# Fitting a minibinder to an ascorbate-specific IIA component

A protein surface that mixes oily side chains with charged groups and exposed backbone poses a double problem. A binder must cover the nonpolar atoms closely while leaving the polar ones either a hydrogen-bond partner or access to water. The target here, the ascorbate-specific IIA component of the PTS system from Spiroplasma clarkii, presented such a surface to a 67-residue minibinder.

The target sequence, possibly one domain of the protein: MKLICKKYAVYLDNDSDDWIKNLKLGIKPLIADGVIDELWIEKLIQTTNKLGPYFVFSDLLAMPHISPDSSTKKLATGFIYCKKPLKFFGNGYEKTCQIIVPLVTTDANSHMELLAQLVSLWNDQDFIKKLTSISDQKSFDSFVAGVENES

The starting binder: QNEESPTGATPKEREIDRQFLRYLEKMLKKELKKIGSKITAEEAVEKIRKIHKIHATGLFEEYLKKQ

Computed backbone of the complex, before any changes:
């Protein structure tokens, strides 16, 4: 499975930093392809309100995920780049992040394996250089094409 | 504190996040050795949430100060 798939890659030219509004836009390809349904983000919001933004790992990596259930229909990762960084908050905590990688898994092994692979990729300095060079739709498309071919 | 990224993160905040991602990678690799068919997907997600809570509550920064 490719870690970053063009089919689920979205560049958002957003003027708002509202994470719920922008995540709803960024997950549309995942919903359209039957990876998740509309309930997935409602469950994510509920969990975030309870636990805080538990999926924001750095200012360049947020990995929204929930425990697999009926709303998590097949294995996939999204890749959402926001021109304006989003503010995530819940339970009194706030985090800011520009790149959102929804992680949709159906079992423990795939969850841990994909998470480990993605975190390892974000620990690769060459990858981070390319990632931080994104500045518009064109450079985003070139980035995604390049990384998809390497997987 | 002198320079911020486009997200507003200071150089110190970015360094703590980098160290957290390296720590997270190590912990994930250790957990992968244990998982096999032993735990449910819910339990796997909960382990990651516990690790992230250490970062989100500032406990990881305190851990680094003791290193």
């Amino acid at each position: 499975m490719k870690l970053i798939c063009k089919k689920y890659a979205v560049y958002l030219d957003n003027d708002s930093d509202d994470w719920i509004k922008n995540l709803k836009l960024g997950i549309k390809p995942l919903i359209a392809d039957g990876v998740i349904d509309e309930l997935w983000i409602e469950k994510l919001i509920q969990t975030t309100n309870k636990l805080g933004p538990y999926f924001v790992f750095s200012d360049l990596l947020a990995m929204p995920h929930i425990s697999p259930d009926s709303s998590t229909k097949k294995l996939a990762t999204g890749f959402i780049y926001c021109k304006k960084p989003l503010k995530f908050f819940g339970n009194g905590y706030e985090k800011t992040c520009q790149i959102i990688v929804p992680l949709v898994t159906t079992d423990a092994n795939s969850h841990m394996e994909l998470l480990a692979q993605l975190v390892s990729l974000w620990n690769d300095q060459d990858f981070i250089k390319k990632l931080t060079s994104i500045s518009d739709q064109k450079s985003f498309d070139s980035f995604v094409a390049g990384v998809e071919n390497e997987s | 504190q002198n320079e911020e990224s486009p997200t507003g993160a200071t150089p110190k905040e970015r360094e703590i996040d980098r160290q957290f991602l390296r720590y997270l990678e190590k912990m994930l690799k250790k957990e992968l050795k244990k998982i096999g068919s032993k735990i449910t997907a819910e339990e796997a997600v909960e382990k990651i949430r516990k690790i992230h809570k250490i970062h989100a509550t500032g406990l990881f920064e305190e851990y680094l100060k003791k290193q």

All structures and binding outcomes here were computed predictions, and none was measured in an experiment.

In the starting model, the binder's helix 1 lay across the target's Phe57 and a helical face bearing Met112, Leu115, Ala116 and Val119. Helix 2 ran from the target's Ala108 toward its Tyr54, and the binder's N-terminal loop reached target Asp59. Each round introduced mutations into the template, meaning the best binder so far.

## Around the target's Met112 helix

Round 1 combined R22A and I39L and was predicted to weaken binding. The binder's Arg22 had only grazed target Asn123 and Gln125, while its Ile39, in the loop between the helices, had rested on target Ala108. The variant could not be placed reliably, so its contacts offered no explanation.

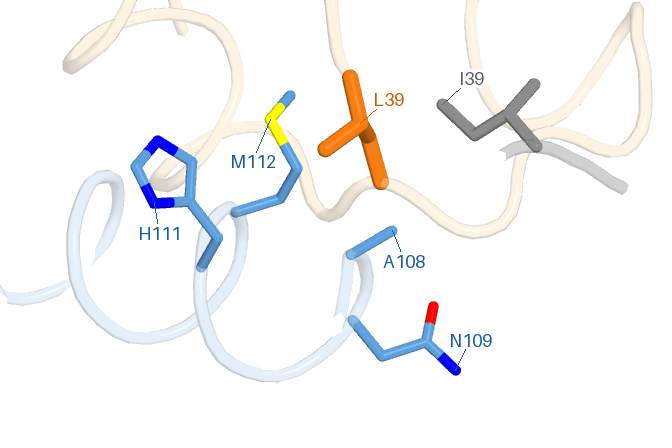
I39L laid onto the earlier pose near target Ala108 and Met112, with the old side chain gray, the new one orange and target residues blue. These views use one predicted model apiece and draw its polar contacts as dashes; the description keeps to bonds found in a majority of the models.

In round 2, L24F, L28Y and V45K were predicted to destabilize the complex greatly. The two binder leucines had covered target Phe57 and the face from Met112 to Val119, and the binder's Val45 had met target His65, Ile66, Ser67 and His111. No trustworthy pose emerged. Larger rings or a partly buried charge could each have been responsible.

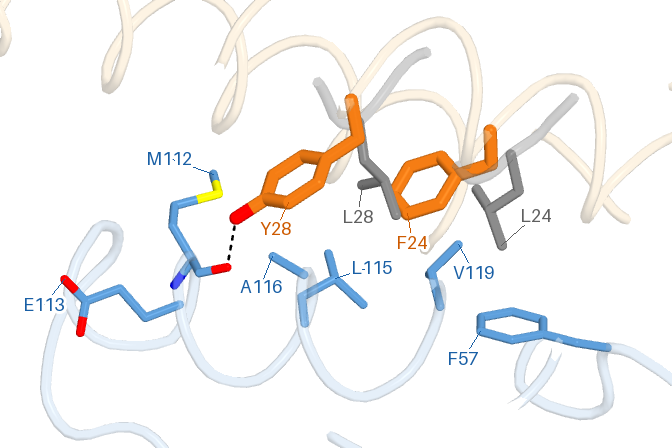
L28Y and L24F beside target Phe57, Met112, Leu115 and Val119.

Round 3 introduced R14Y, V45M and R49H, which were predicted to strengthen binding greatly. The binder's new Met45 lay against target Ala108, His111 and Met112. Its His49 merely brushed target His65, giving up the arginine's hydrogen bond to target Tyr54, and position 14 stayed at the fringe of target Asp59. Flexible, nonpolar methionine may have fitted the helical face better than valine, although its effect was not isolated. All three mutations entered the template.

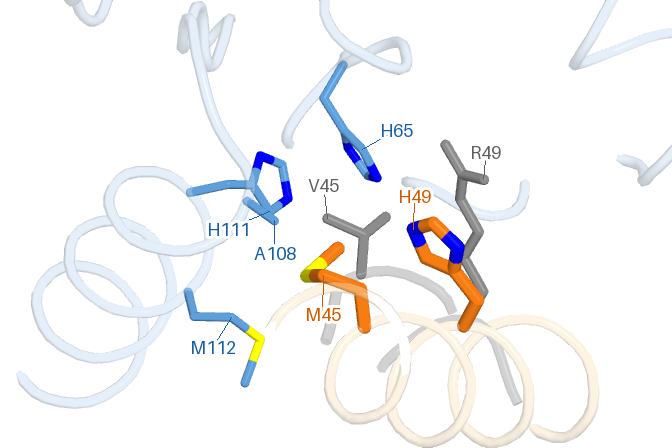
V45M and R49H near target His65, Ala108, His111 and Met112, with the old binder laid onto the new pose.

D17E and L28I, in round 4, were predicted to weaken binding sharply. The binder's Ile28 kept target Leu115, Ala116 and Val119 but lost Met112. Its Glu17 brought a negative charge near target Asp59, which lost its hydrogen bond from binder Ser5. Isoleucine branches closer to the backbone than leucine, and glutamate reaches farther than aspartate, so either seemingly mild swap could have mattered.

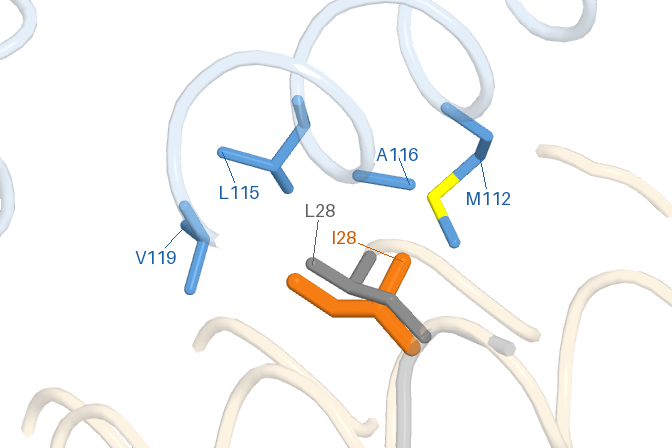
L28I against target Met112, Leu115, Ala116 and Val119.

Round 5 paired L24F with L32A and was predicted to destabilize the complex severely. The binder's Phe24 added target Leu115 to the Phe57 and Val119 that leucine had touched, but its Ala32 no longer reached target Met112 or Glu113. The cost may have come from uncovering Met112, from crowding by the ring, or from both.

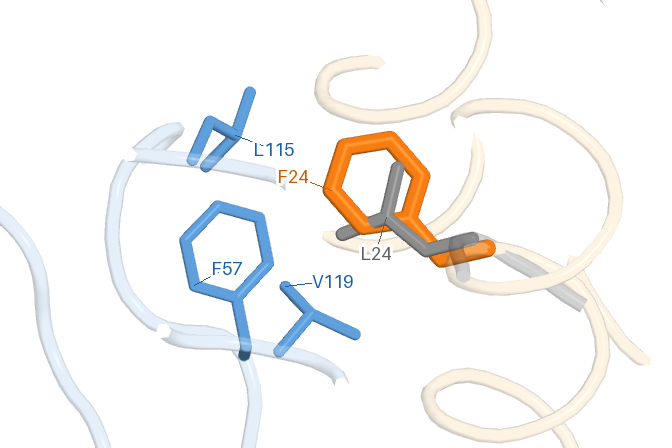
L24F among target Phe57, Leu115 and Val119.

## From the target's Leu51 to Phe57 and the neighboring helix

Round 6 tested K53V alone, which was predicted to stabilize the complex. Both side chains at this helix 2 position touched target Leu51, but valine offered a compact, uncharged surface that probably suited a leucine neighbor better. Nearby, binder His49 settled against target Tyr54 and binder Ala56 against target Pro53, although binder His55 lost a hydrogen bond to the backbone of target Phe57. K53V was carried forward.

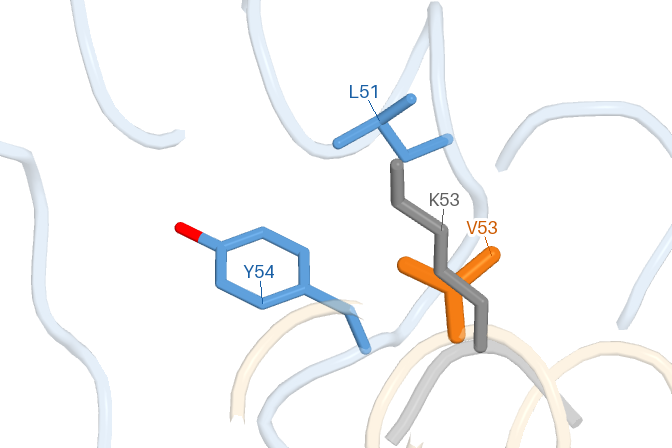
K53V next to target Leu51 and Tyr54.

L21E, the only mutation in round 7, was predicted to weaken binding drastically. The binder's Leu21 had leaned on target Phe57 while its backbone hydrogen-bonded to target Asn123. The variant had no dependable pose. A likely reason was the cost of stripping water from a carboxylate to set it against a nonpolar ring.

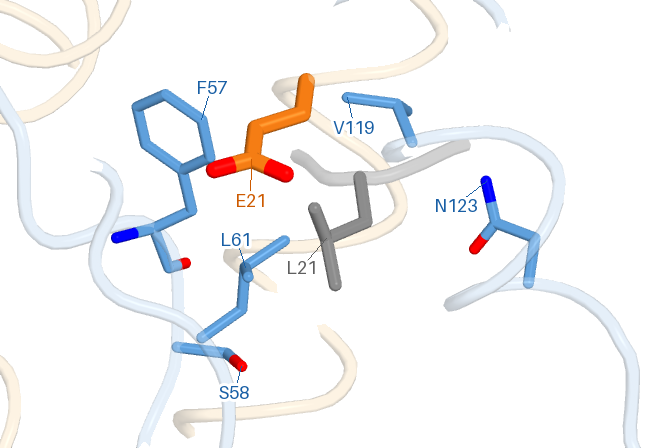
L21E laid onto the earlier pose near target Phe57, Val119 and Asn123.

Round 8 brought E3D, L28W and L32Y, together predicted to destabilize the complex greatly. Binder position 3 had no lasting contact before or after. The binder's Trp28 retained target Met112 and Ala116 but lost Leu115 and Val119, and its Tyr32 held no steady contact. Target Met112 also lost binder Ile35 and Ala44. Despite some gains elsewhere, the rings seemed to disrupt the packing that the leucines had allowed.

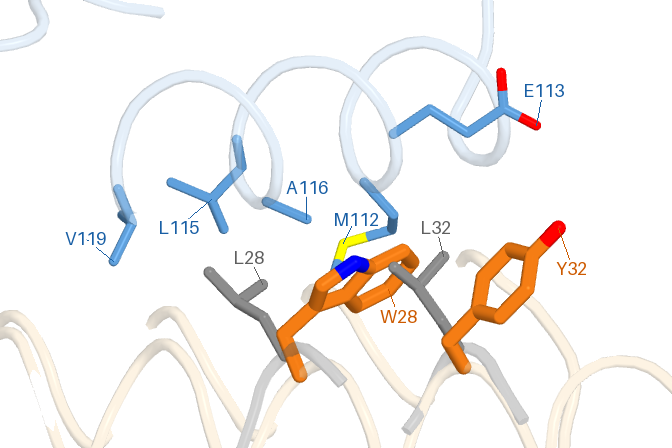
L28W and L32Y over target Met112, Glu113, Leu115 and Ala116.

For round 9, S5N, L24W and H49Y were predicted to weaken binding by a wide margin. They replaced a serine hydrogen-bonded to target Asp59, a leucine touching target Phe57 and Val119, and a histidine beside target Leu51 and Tyr54. Without a credible pose the cause stayed open, though every variant with a ring at binder position 24 had fared badly.

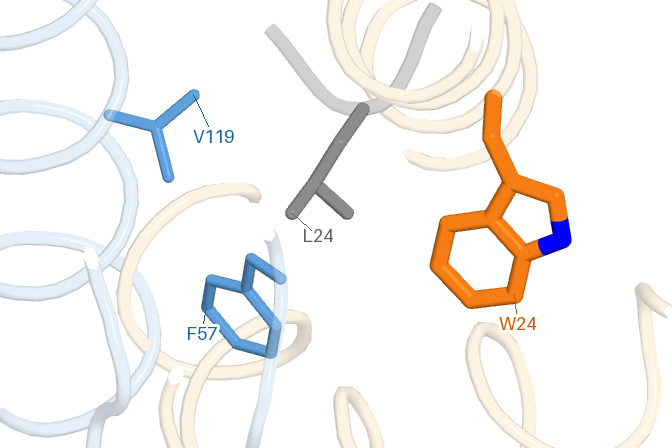
L24W laid onto the earlier pose beside target Phe57 and Val119.

F20Y and L24V left predicted binding about the same in round 10, and the template was retained. The binder's Tyr20 kept the ring contact with target Phe57, while its Val24 lost Phe57 but held target Val119, which binder Glu25 now touched too. In this pairing, position 24 tolerated a smaller aliphatic side chain.

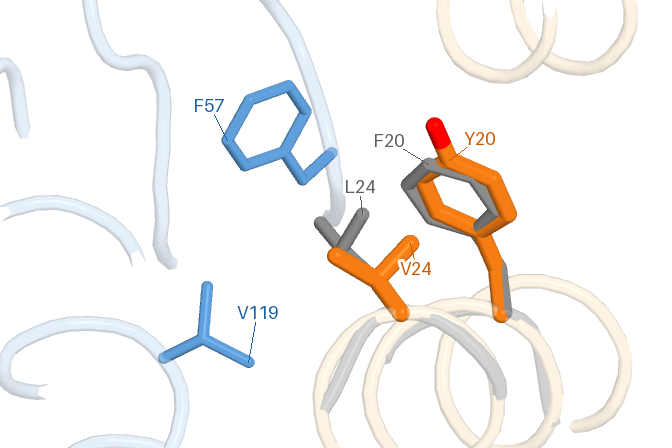
L24V and F20Y with target Phe57 and Val119.

## The target's Tyr54 backbone and Asp59

Round 11 made Y14R and H52Q, a pair predicted to strengthen binding. The binder's restored Arg14 only skimmed target Asp59, as tyrosine had. Its His52 had lain against target Tyr54 and Phe57, whereas Gln52 kept the Phe57 contact and hydrogen-bonded to the Tyr54 backbone. A flexible amide is well suited to pairing with exposed backbone, making glutamine the likelier contributor, though the mutations were not separated. Both joined the template.

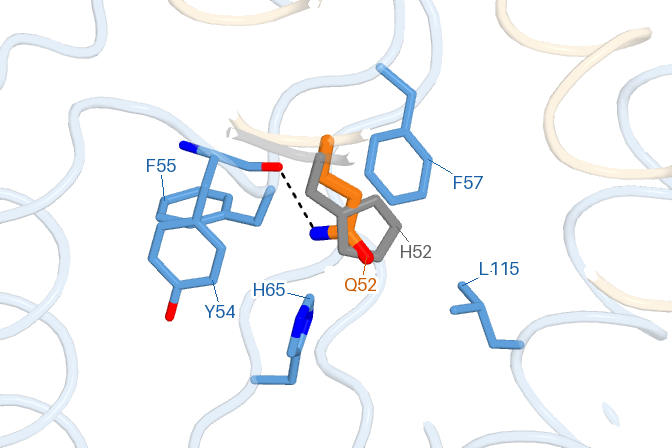
H52Q near target Tyr54, Phe55 and Phe57.

With T7V and E42D, round 12 left the predicted stability essentially unchanged, and neither was kept. Lacking threonine's hydroxyl, the binder's Val7 lost the hydrogen bond to target Asp59 but still touched target Pro85. Its shorter Asp42 drew back from target Ala108. These peripheral contacts appeared to contribute little.

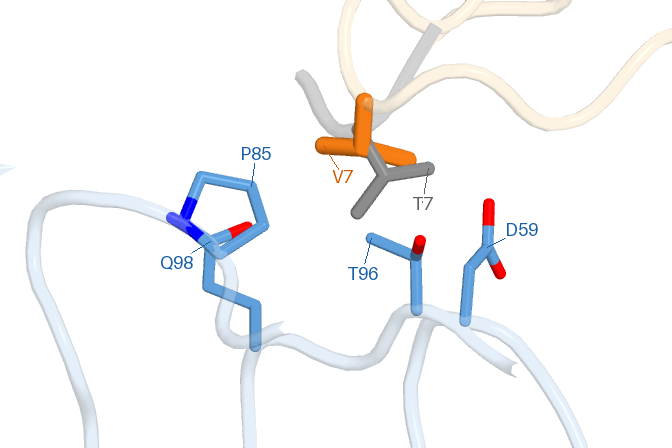
T7V beside target Asp59 and Pro85.

Round 13 tried A9R and H49I, with no appreciable change in predicted binding. Where alanine had touched only target Asp59, the binder's Arg9 also met target Ser58 and hydrogen-bonded to target Thr96, but approached the positive charge of target Lys95. Binder Ile49 lost target Tyr54, binder Thr7 lost its hydrogen bond to Asp59, and binder Met45 left target Met112. Gains and losses may have cancelled, and the template stood.

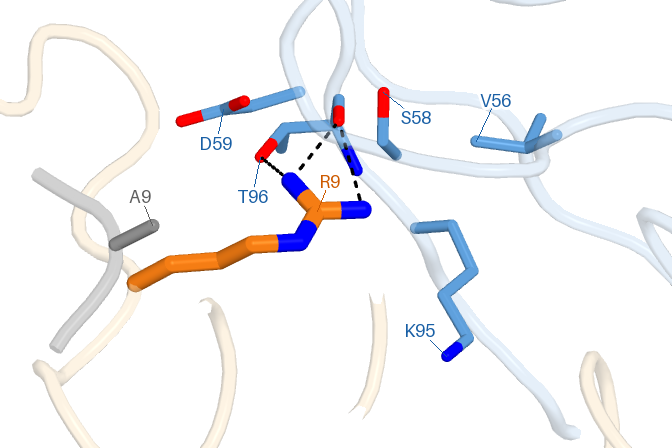
A9R near target Ser58, Asp59, Lys95 and Thr96.

In round 14, T7M, R22Q and H49V were predicted to be roughly neutral and were not adopted. The old residues had engaged the target's Asp59 and Pro85, Asn123, and Tyr54, respectively, while their replacements made only glancing contacts. This suggested that these three binder positions bore little of the load.

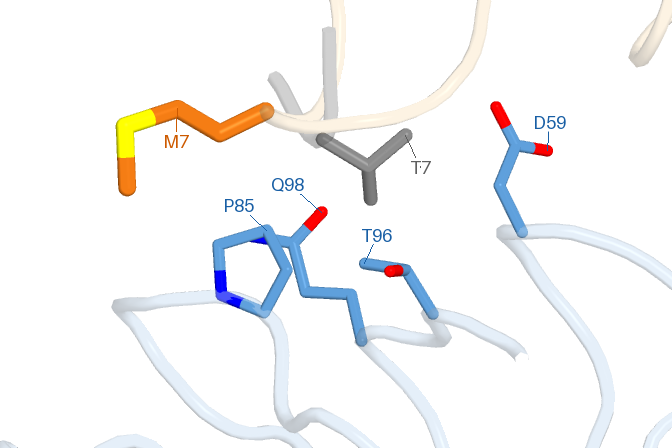
T7M with target Asp59, Pro85 and Thr96.

## The hydrophobic face and its polar borders

E25A, A44Q and Q52S, combined in round 15, were predicted to destabilize the complex greatly. The binder's Ala25 could not make glutamate's hydrogen bonds to target Ser120 and Asn123, and its short Ser52 lost the bond to the target's Tyr54 backbone. Binder Gln44 touched target Met112 as alanine had, but binder Leu28 lost that contact. Missing polar anchors and disturbed packing were both plausible causes.

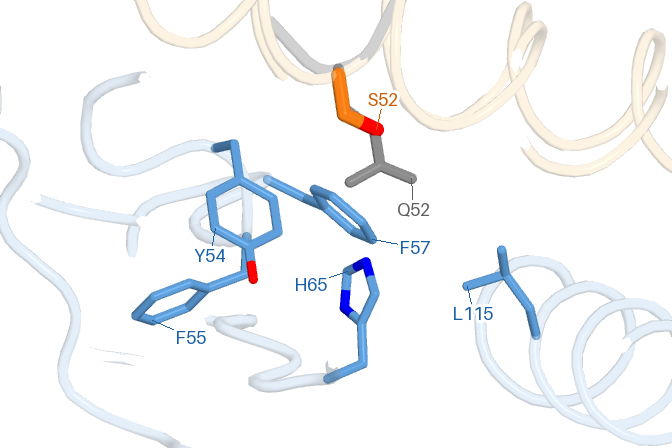
Q52S beside target Tyr54 and Phe57.

Round 16 examined L28W by itself, and it was predicted to weaken binding. Tryptophan kept target Met112, Leu115 and Ala116 but missed Val119, which binder Leu21 picked up, while binder Leu32 lost target Glu113. A broad, rigid ring apparently fitted this surface less well than leucine, despite its greater nonpolar area.

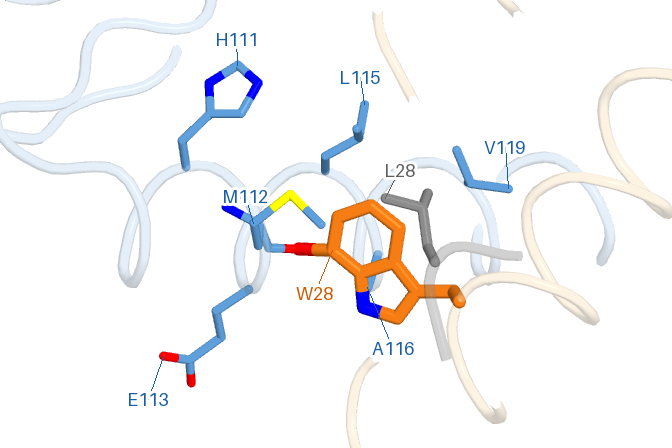
L28W against target Met112, Leu115, Ala116 and Val119.

Round 17 combined R14F, E25R and L28E, which were predicted to weaken binding severely. No reliable pose was found. Binder position 14 had been marginal, but E25R replaced the partner of target Ser120 and Asn123, and L28E put a charge where leucine had covered the target's hydrophobic face. Either could have accounted for the loss.

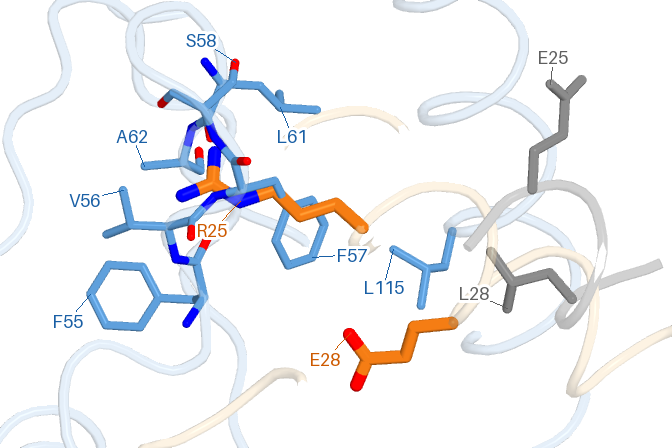
L28E and E25R laid onto the earlier pose, with target Phe55, Phe57, Leu61 and Leu115.

A9N, in round 18, made no real difference to predicted binding and was not kept. Asparagine rested on target Asp59 just as alanine had, consistent with a permissive position in the binder's loop.

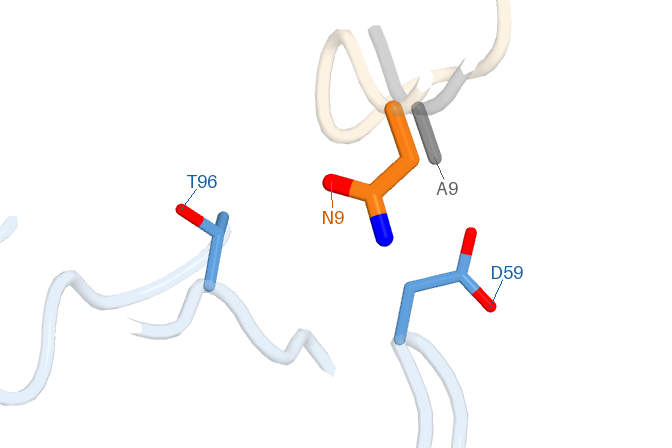
A9N near target Asp59 and Thr96.

## The interface as a whole

The best design was the template from round 11, predicted to bind far more strongly than the start. It carried V45M, R49H, H52Q and K53V, all in helix 2, with position 14 back at arginine.

Its sequence: QNEESPTGATPKEREIDRQFLRYLEKMLKKELKKIGSKITAEEAMEKIHKIQVIHATGLFEEYLKKQ

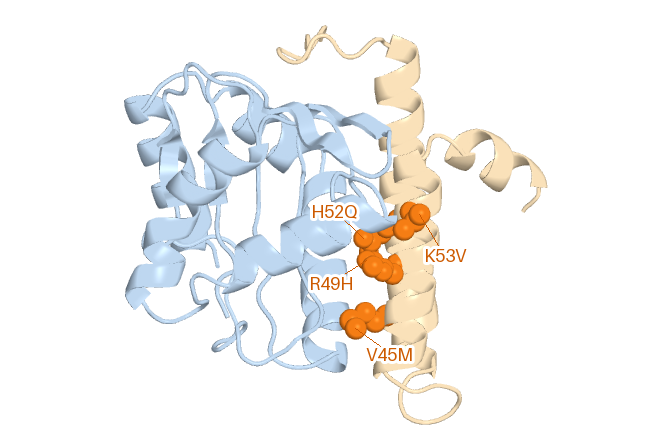
The final complex, with the target pale blue, the binder pale orange and the side chains that differ from the start as orange spheres.

The predictions favored an aliphatic stripe on the binder's helix 1, with leucines at 21, 24, 28 and 32 covering target Phe57 and the face from Met112 to Val119. Single mutations supported Leu21 and Leu28 most directly. On helix 2 they favored a small hydrophobe at 53 against target Leu51. On evidence from combined mutations, they also favored methionine at 45 against target Ala108, His111 and Met112, glutamine at 52 bonding to the target's Tyr54 backbone, and glutamate at 25 bonding to target Ser120 and Asn123.

Binder positions 7, 9, 14, 42 and 49 appeared more forgiving. The changes to avoid, by these predictions, were charges or bulky rings in the leucine stripe and, less certainly, side chains at 25, 32 or 52 too short to reach their partners.